# Editing a minibinder against an Aha1-like domain

The target was the Activator of Hsp90 ATPase homologue 1/2-like C-terminal domain-containing protein from the Bacteroidota/Chlorobiota group.

Target sequence: MTTTDFTLTLTTKRTPMEVFNAITNVRGWWSGYYSEVIEGSTREPDDEFVFRAGDGAHYSKQKLVEVIPNKRLVWLITEAELTFVEEKHEWTGTRIIFDISEKAGNTELVFTHEGLNPDFQCFDACAPAWTQYLRNKLLPLIDNTNRMSSNC

Starting binder: SQEEAEYYLSLFDEEVEEAKEHHPDDAEEFEEIAEAFRKFIQRNADKLSPEKFEAAFRFFYLMFLNFLRERQ

Here is the predicted structure of the unmutated complex.
Amino acid sequence: MTTTDFTLTLTTKRTPMEVFNAITNVRGWWSGYYSEVIEGSTREPDDEFVFRAGDGAHYSKQKLVEVIPNKRLVWLITEAELTFVEEKHEWTGTRIIFDISEKAGNTELVFTHEGLNPDFQCFDACAPAWTQYLRNKLLPLIDNTNRMSSNC
Amino acid sequence: SQEEAEYYLSLFDEEVEEAKEHHPDDAEEFEEIAEAFRKFIQRNADKLSPEKFEAAFRFFYLMFLNFLRERQ
């Protein structure tokens, strides 16, 4: 088994700007499954937010450390505690990366959780949870951006 | 422990088989969640306290329930 960081690619007809705007609406897609609470700001460089889910199963704090408008977002995990594993801090220092590009008339979004690999105790829980959020919450949010574009 | 791992695996398998009977068109997705839980349990069997096994079971069970809700 090769050790690689979790990654997932999504494709949409929406523009890079519409994808970028949906991603920054973190409350719109990183929610709806585990009684999630998000506290903080999620749009500007150096913004920080706390994510809590599952009645204490997951705590993490993210800092927006890289923004290239319509192309790239990087959230650094500055604190984490996942209580269902013994290595409960293993998310700390990892990065949540969104890369947006255009291919053949479509927009491609590559999601990478840099550092989250099969050697992590939480990988087999975290990878399918990411897949569920990205495919079932983020992609629909992106594809319904007509409701999200009113403030352009 | 291995005994705790086997217990939680059997509980989860029962839920998956019941869901496949009621929602056969979604059986592949149910099996994907079950395989992820099996891998988690097998990989961590020697490393986790009983409380951690229970917490992981609850997390995977909620993941499973959330998928079912989207199919209704």

However plausible, the structures and binding effects described here were computed rather than measured.

## Helix 3, helix 2 and the connecting loop

The first design carried F59->L and N66->D in binder helix 3 and was predicted to weaken binding, so the starting binder stayed the reference. F59 had rested against target Y34, A125 and A129, whereas the smaller leucine touched target F84 instead. D66 stayed beside target Y33 but lost the hydrogen bond to its backbone, plausibly because aspartate lacks asparagine's donor group.

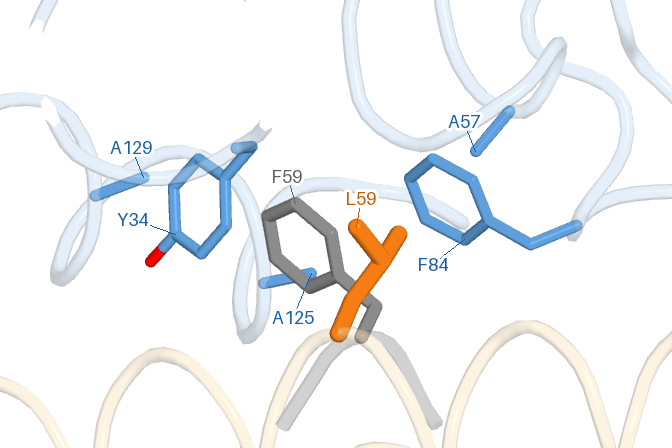
F59->L near target Y34, F84, A125 and A129, with the old side chain gray, the new one orange and target residues blue. In every panel, a dashed line is a polar contact in that particular model; only those that persist from model to model count as bonds in the text.

With F40->M in helix 2 and L48->R in the following loop, predicted affinity was far lower. F40 had covered target F84 and V85, and L48 had touched target V85 and E86. No reliable binding pose emerged, so disruption of this largely hydrophobic patch was only a possible explanation.

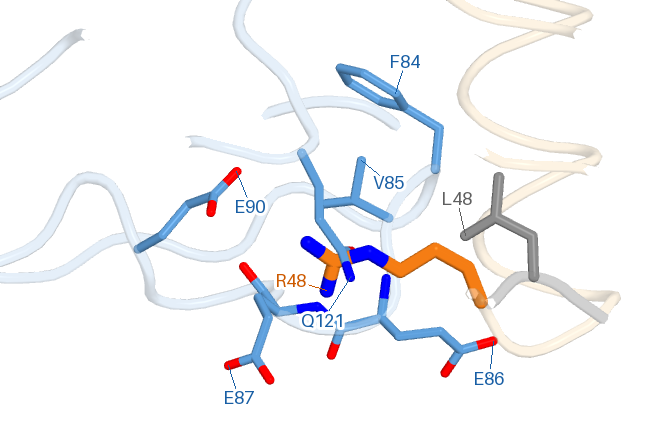
L48->R, overlaid on the reference pose, near target F84, V85 and E86.

K39->R in helix 2 and E70->D in helix 3 were together expected to enhance affinity, and this design became the reference. Lysine had simply leaned on target D124, while arginine added a salt bridge. The shorter D70 kept the hydrogen bond to target Y33 and gained another to target N136. Both edits preserved charge while changing reach, and either could have supplied the benefit.

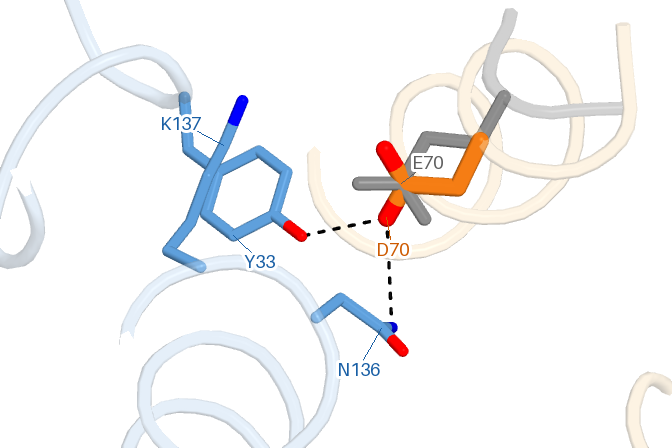
E70->D beside target Y33 and N136.

## The middle of helix 3 and its surroundings

Pairing K52->I with M63->L, both in helix 3, was predicted to diminish binding. Isoleucine still lay against target F84, V85 and E86, but its hydrocarbon side chain could not reproduce lysine's hydrogen bonds to the backbone of target T83 and V85. L63 retained target P128 while trading contact with target A129 for packing against target Q132.

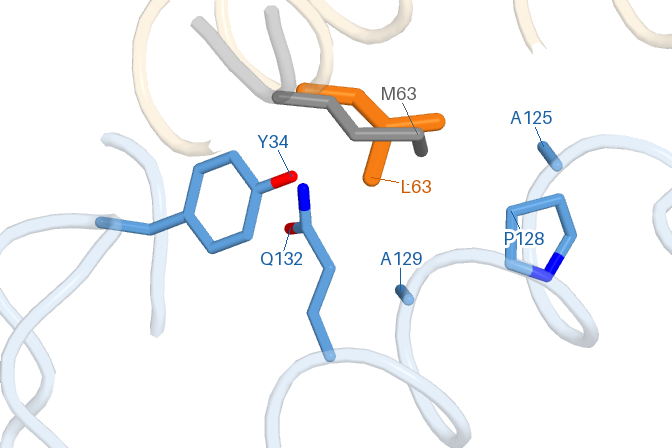
M63->L near target P128, A129 and Q132.

A36->S in helix 2, with M63->Q and N66->Y, was expected to reduce affinity sharply. A36 had only grazed target D124 and P128, whereas M63 had sat on target P128 and A129 and N66 had bonded to the backbone of target Y33. The design could not be placed with confidence, leaving the roles of added polarity and bulk unresolved.

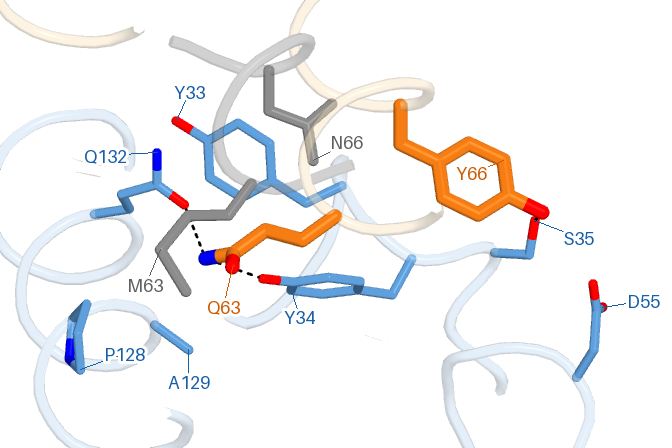
M63->Q and N66->Y with target Y33, Y34, P128 and A129.

Predicted affinity was lower with R39->L and F59->Y. Leucine still touched target D124 but had no charge for the salt bridge, a likely cost. Y59 reached target Y34 and A125 just as phenylalanine did in the reference, and its hydroxyl found no hydrogen-bond partner on the target.

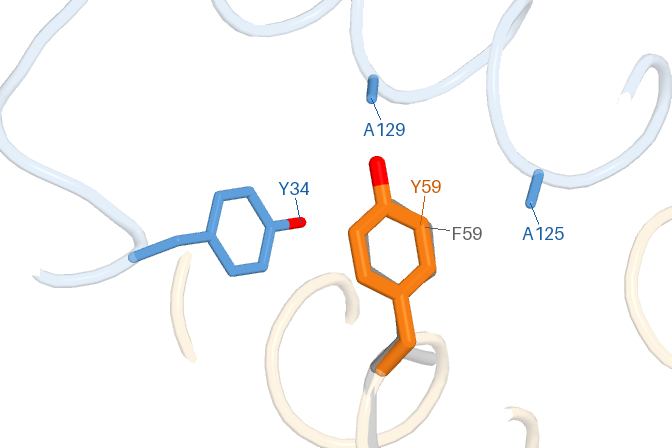
F59->Y against target Y34, A125 and A129.

The loop edit K47->R, combined with L62->F in helix 3, was expected to hurt binding. K47 had only brushed target E86 and Q121, and arginine settled against the latter. F62 met target Y34, as leucine had. These contacts did not explain the decline.

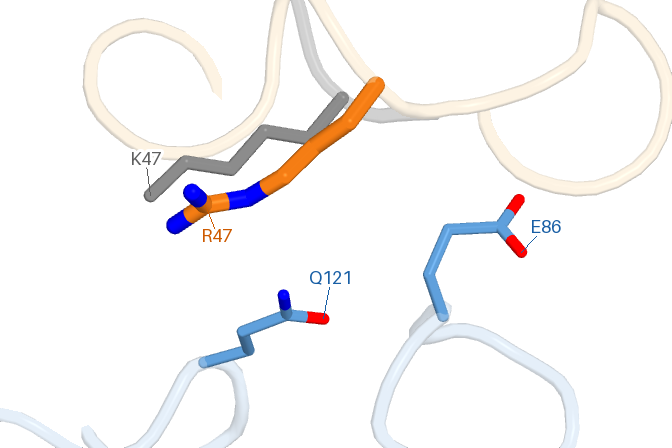
K47->R near target E86 and Q121.

F40->M together with M63->W was predicted to weaken binding greatly. The original residues had covered separate nonpolar patches, target F84 and V85 for F40 and target P128 and A129 for M63. As with the earlier design containing M40, the pose was uncertain. Losing the ring at binder position 40, crowding position 63, or both could have been responsible.

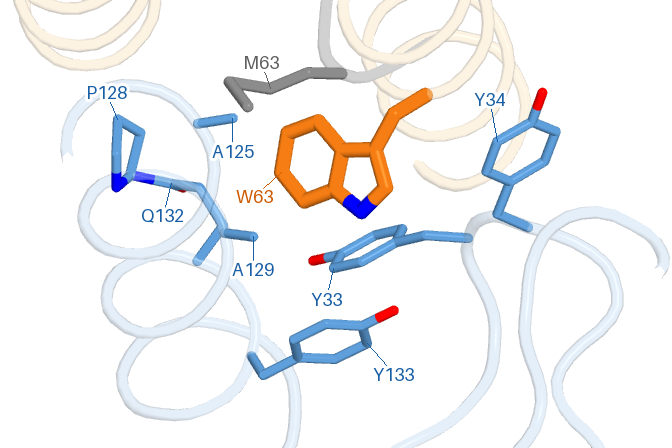
M63->W among target Y34, P128, A129 and Q132.

## The start of helix 3 and the target's T83 to E86 loop

K52->Q and L62->Q were predicted to strengthen binding, and both were carried into the new reference. Glutamine's amide preserved the hydrogen bonds to the backbone of target T83 and V85, although its packing narrowed to target F84. This suggested that binder position 52 needed a donor more than a positive charge. Q62 stayed against target Y34, and binder K47 gained contact with target E86.

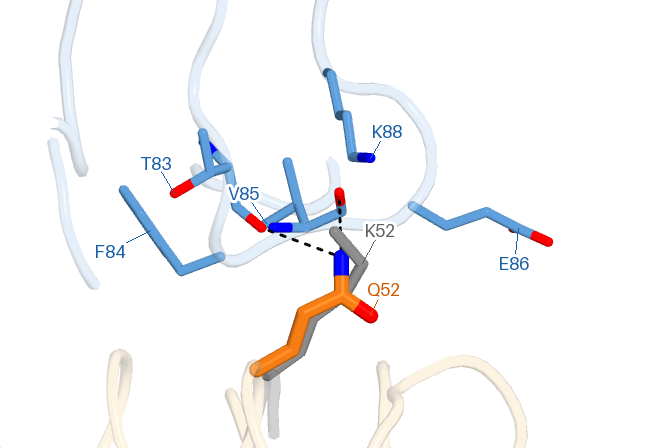
K52->Q beside target T83, F84, V85 and E86.

A design with Q52->V and M63->E was expected to reduce affinity substantially. Valine touched target F84, V85 and E86 but gave up glutamine's hydrogen bonds. E63 kept its backbone bond to target Q132 while losing target P128 and A129, a nonpolar surface probably ill suited to a carboxylate.

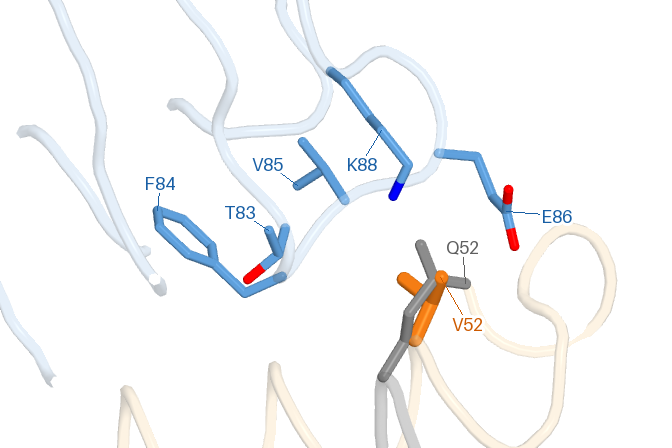
Q52->V beside target T83, F84, V85 and E86.

## Around target P128 and A129

For L48->P with M63->I, predicted affinity was much lower. L48 had rested on target V85, but proline made no lasting contact, and binder N44 lost its bond to the backbone of target Q121. Like leucine before it, I63 touched target P128 and Q132 but missed A129, perhaps because a branched chain could not follow methionine's path.

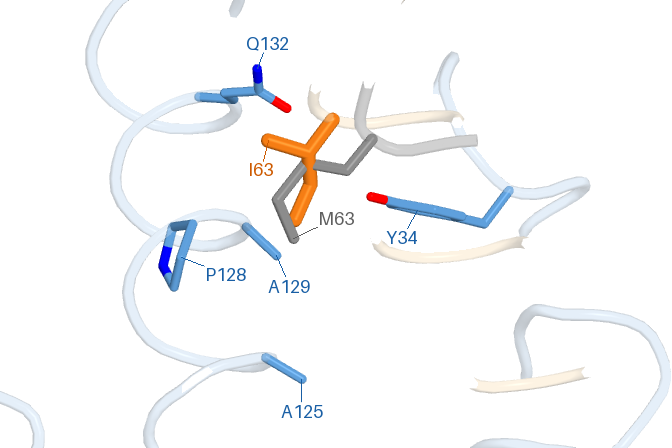
M63->I near target P128, A129 and Q132.

M63->N plus N66->M was predicted to diminish binding markedly. N63 formed hydrogen bonds with target Y34 and Q132 but left target P128 and A129, while M66 kept the contact with target Y33. The new polar interactions apparently did not make up for lost packing, which included that of binder Q52 on target F84.

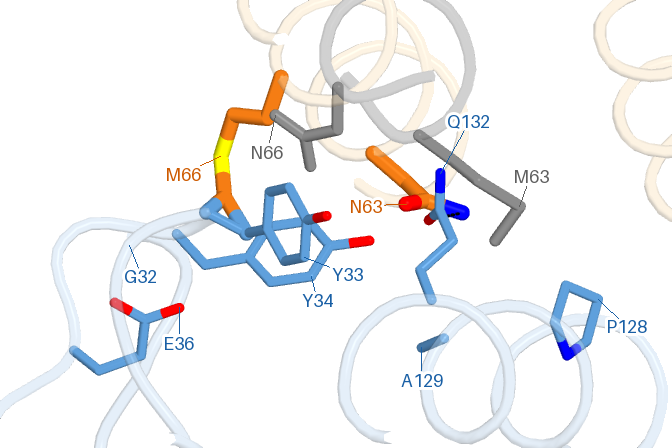
M63->N and N66->M with target Y33, Y34, P128 and Q132.

Combining F40->N, F59->V and M63->F was expected to hurt binding badly. N40 bonded to the backbone of target Q121 but abandoned target F84, V85 and A125. V59 exchanged target Y34, A125 and A129 for F84. Since F63 still covered target P128 and A129, removing the other aromatic rings was a plausible cause.

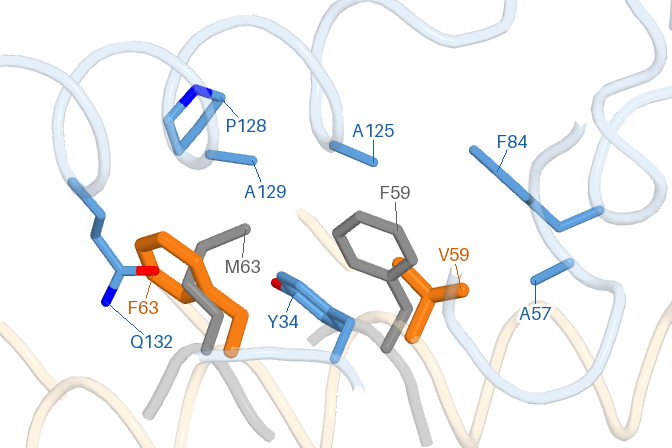
M63->F and F59->V with target Y34, F84, P128 and A129.

## Polar contacts near target D124 and T83

E18->K in helix 1, R43->K in helix 2 and F67->Y in helix 3 were jointly predicted to boost binding, and all passed into the reference. K43 kept arginine's bonds to the backbone of target P118 and F120, adding contact with target Q121 and a salt bridge to target D124. Before and after, binder position 18 had no stable target contact and position 67 only skimmed target Q132. K43 offered the most visible explanation, although it was never tested alone.

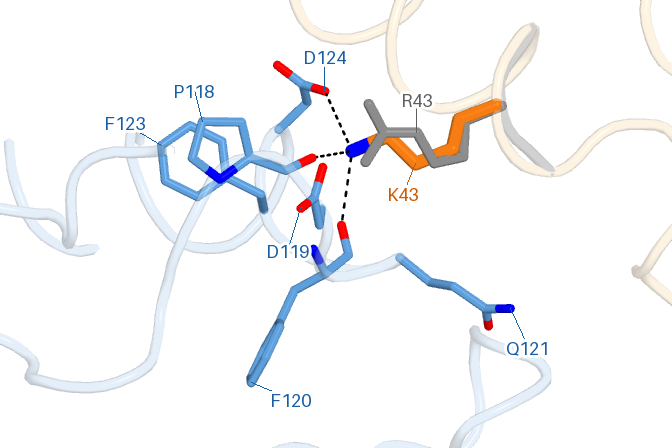
R43->K among target P118, F120, Q121 and D124.

Predicted affinity was far lower with K43->R, F59->Y and M63->W. Arginine bonded to the backbone of target P118, D119 and F120 but lacked the salt bridge to target D124. Y59 lost target A125 and A129, and W63 lost target P128, suggesting that the larger side chains fitted poorly against that helix.

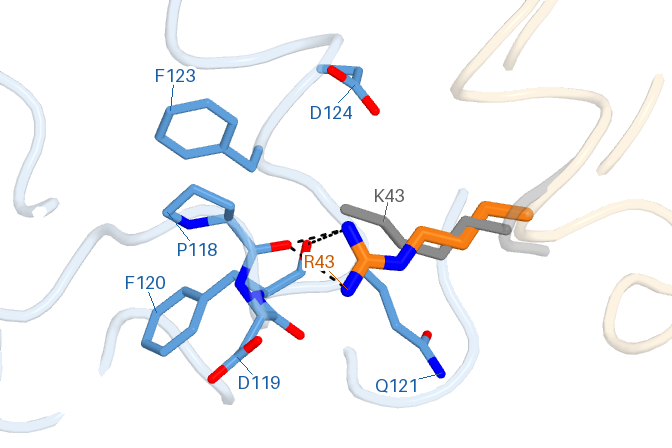
K43->R among target P118, D119, F120 and D124.

Q52->L and Q62->S were predicted to weaken binding considerably. Leucine retained target F84 but, despite being close to glutamine in size, could not bond to the backbone of target T83 and V85. S62 still touched target Y34, while binder R69 lost its hydrogen bond to the backbone of target G32.

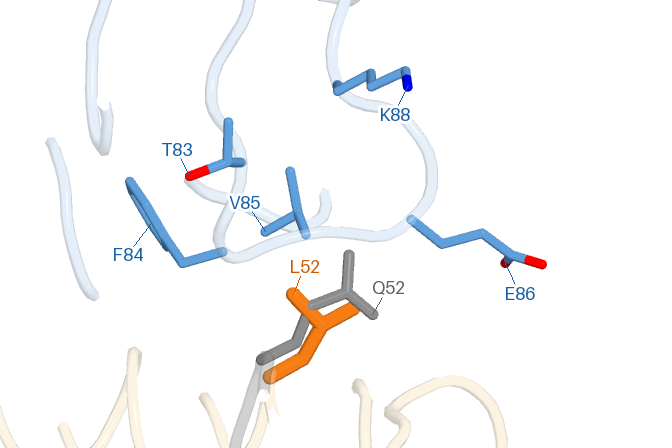
Q52->L beside target T83, F84 and V85.

Together, R39->Y, Q52->M and the helix 3 edit F60->Y were expected to reduce affinity steeply. Y39 lost the salt bridge and scarcely reached target D124. M52 touched target E86 in place of bonding to target T83 and V85. F60 had lain against target D124 and A125, and tyrosine added hydrogen bonds to their backbone, but any benefit seemed outweighed.

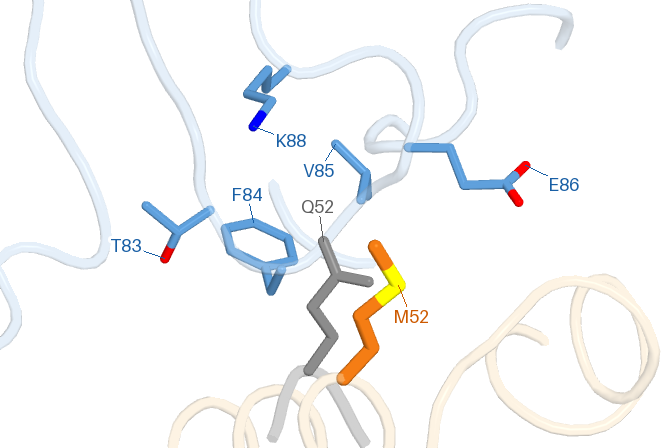
Q52->M beside target T83, V85 and E86.

## What this target wants from a binder

The best design carried E18->K, K39->R, R43->K, K52->Q, L62->Q, F67->Y and E70->D. Its predicted affinity was far higher than the starting binder's, and its interface was modelled with confidence.

Final binder: SQEEAEYYLSLFDEEVEKAKEHHPDDAEEFEEIAEAFRRFIQKNADKLSPEQFEAAFRFFYQMFLNYLRDRQ

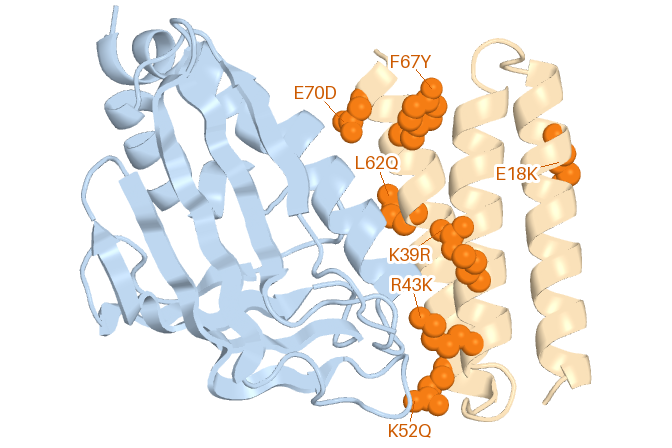
The whole final complex, with the target pale blue, the binder pale orange and side chains that differ from the start as orange spheres.

The predictions favored keeping the binder's hydrophobic center: F40 on target F84, V85 and A125, L48 on target V85, F59 on target Y34, A125 and A129, and a flexible, unbranched M63 on target P128 and A129. Every design that replaced one of these was expected to hurt binding.

Around that center, they favored polar side chains of suitable reach. These were the binder's positive R39 and K43 beside target D124, a donor such as Q52 for the backbone of target T83 and V85, and a short acidic D70 for target Y33 and N136. Binder position 62 accepted glutamine against target Y34.

They disfavored nonpolar residues at binder position 52, removing the charge at 39, and branched, aromatic or polar replacements at 63. Extra hydrogen bonds did not rescue designs that gave up central packing. Because the edits always came in combinations, each of these preferences remained an inference, best supported at binder positions 52 and 63.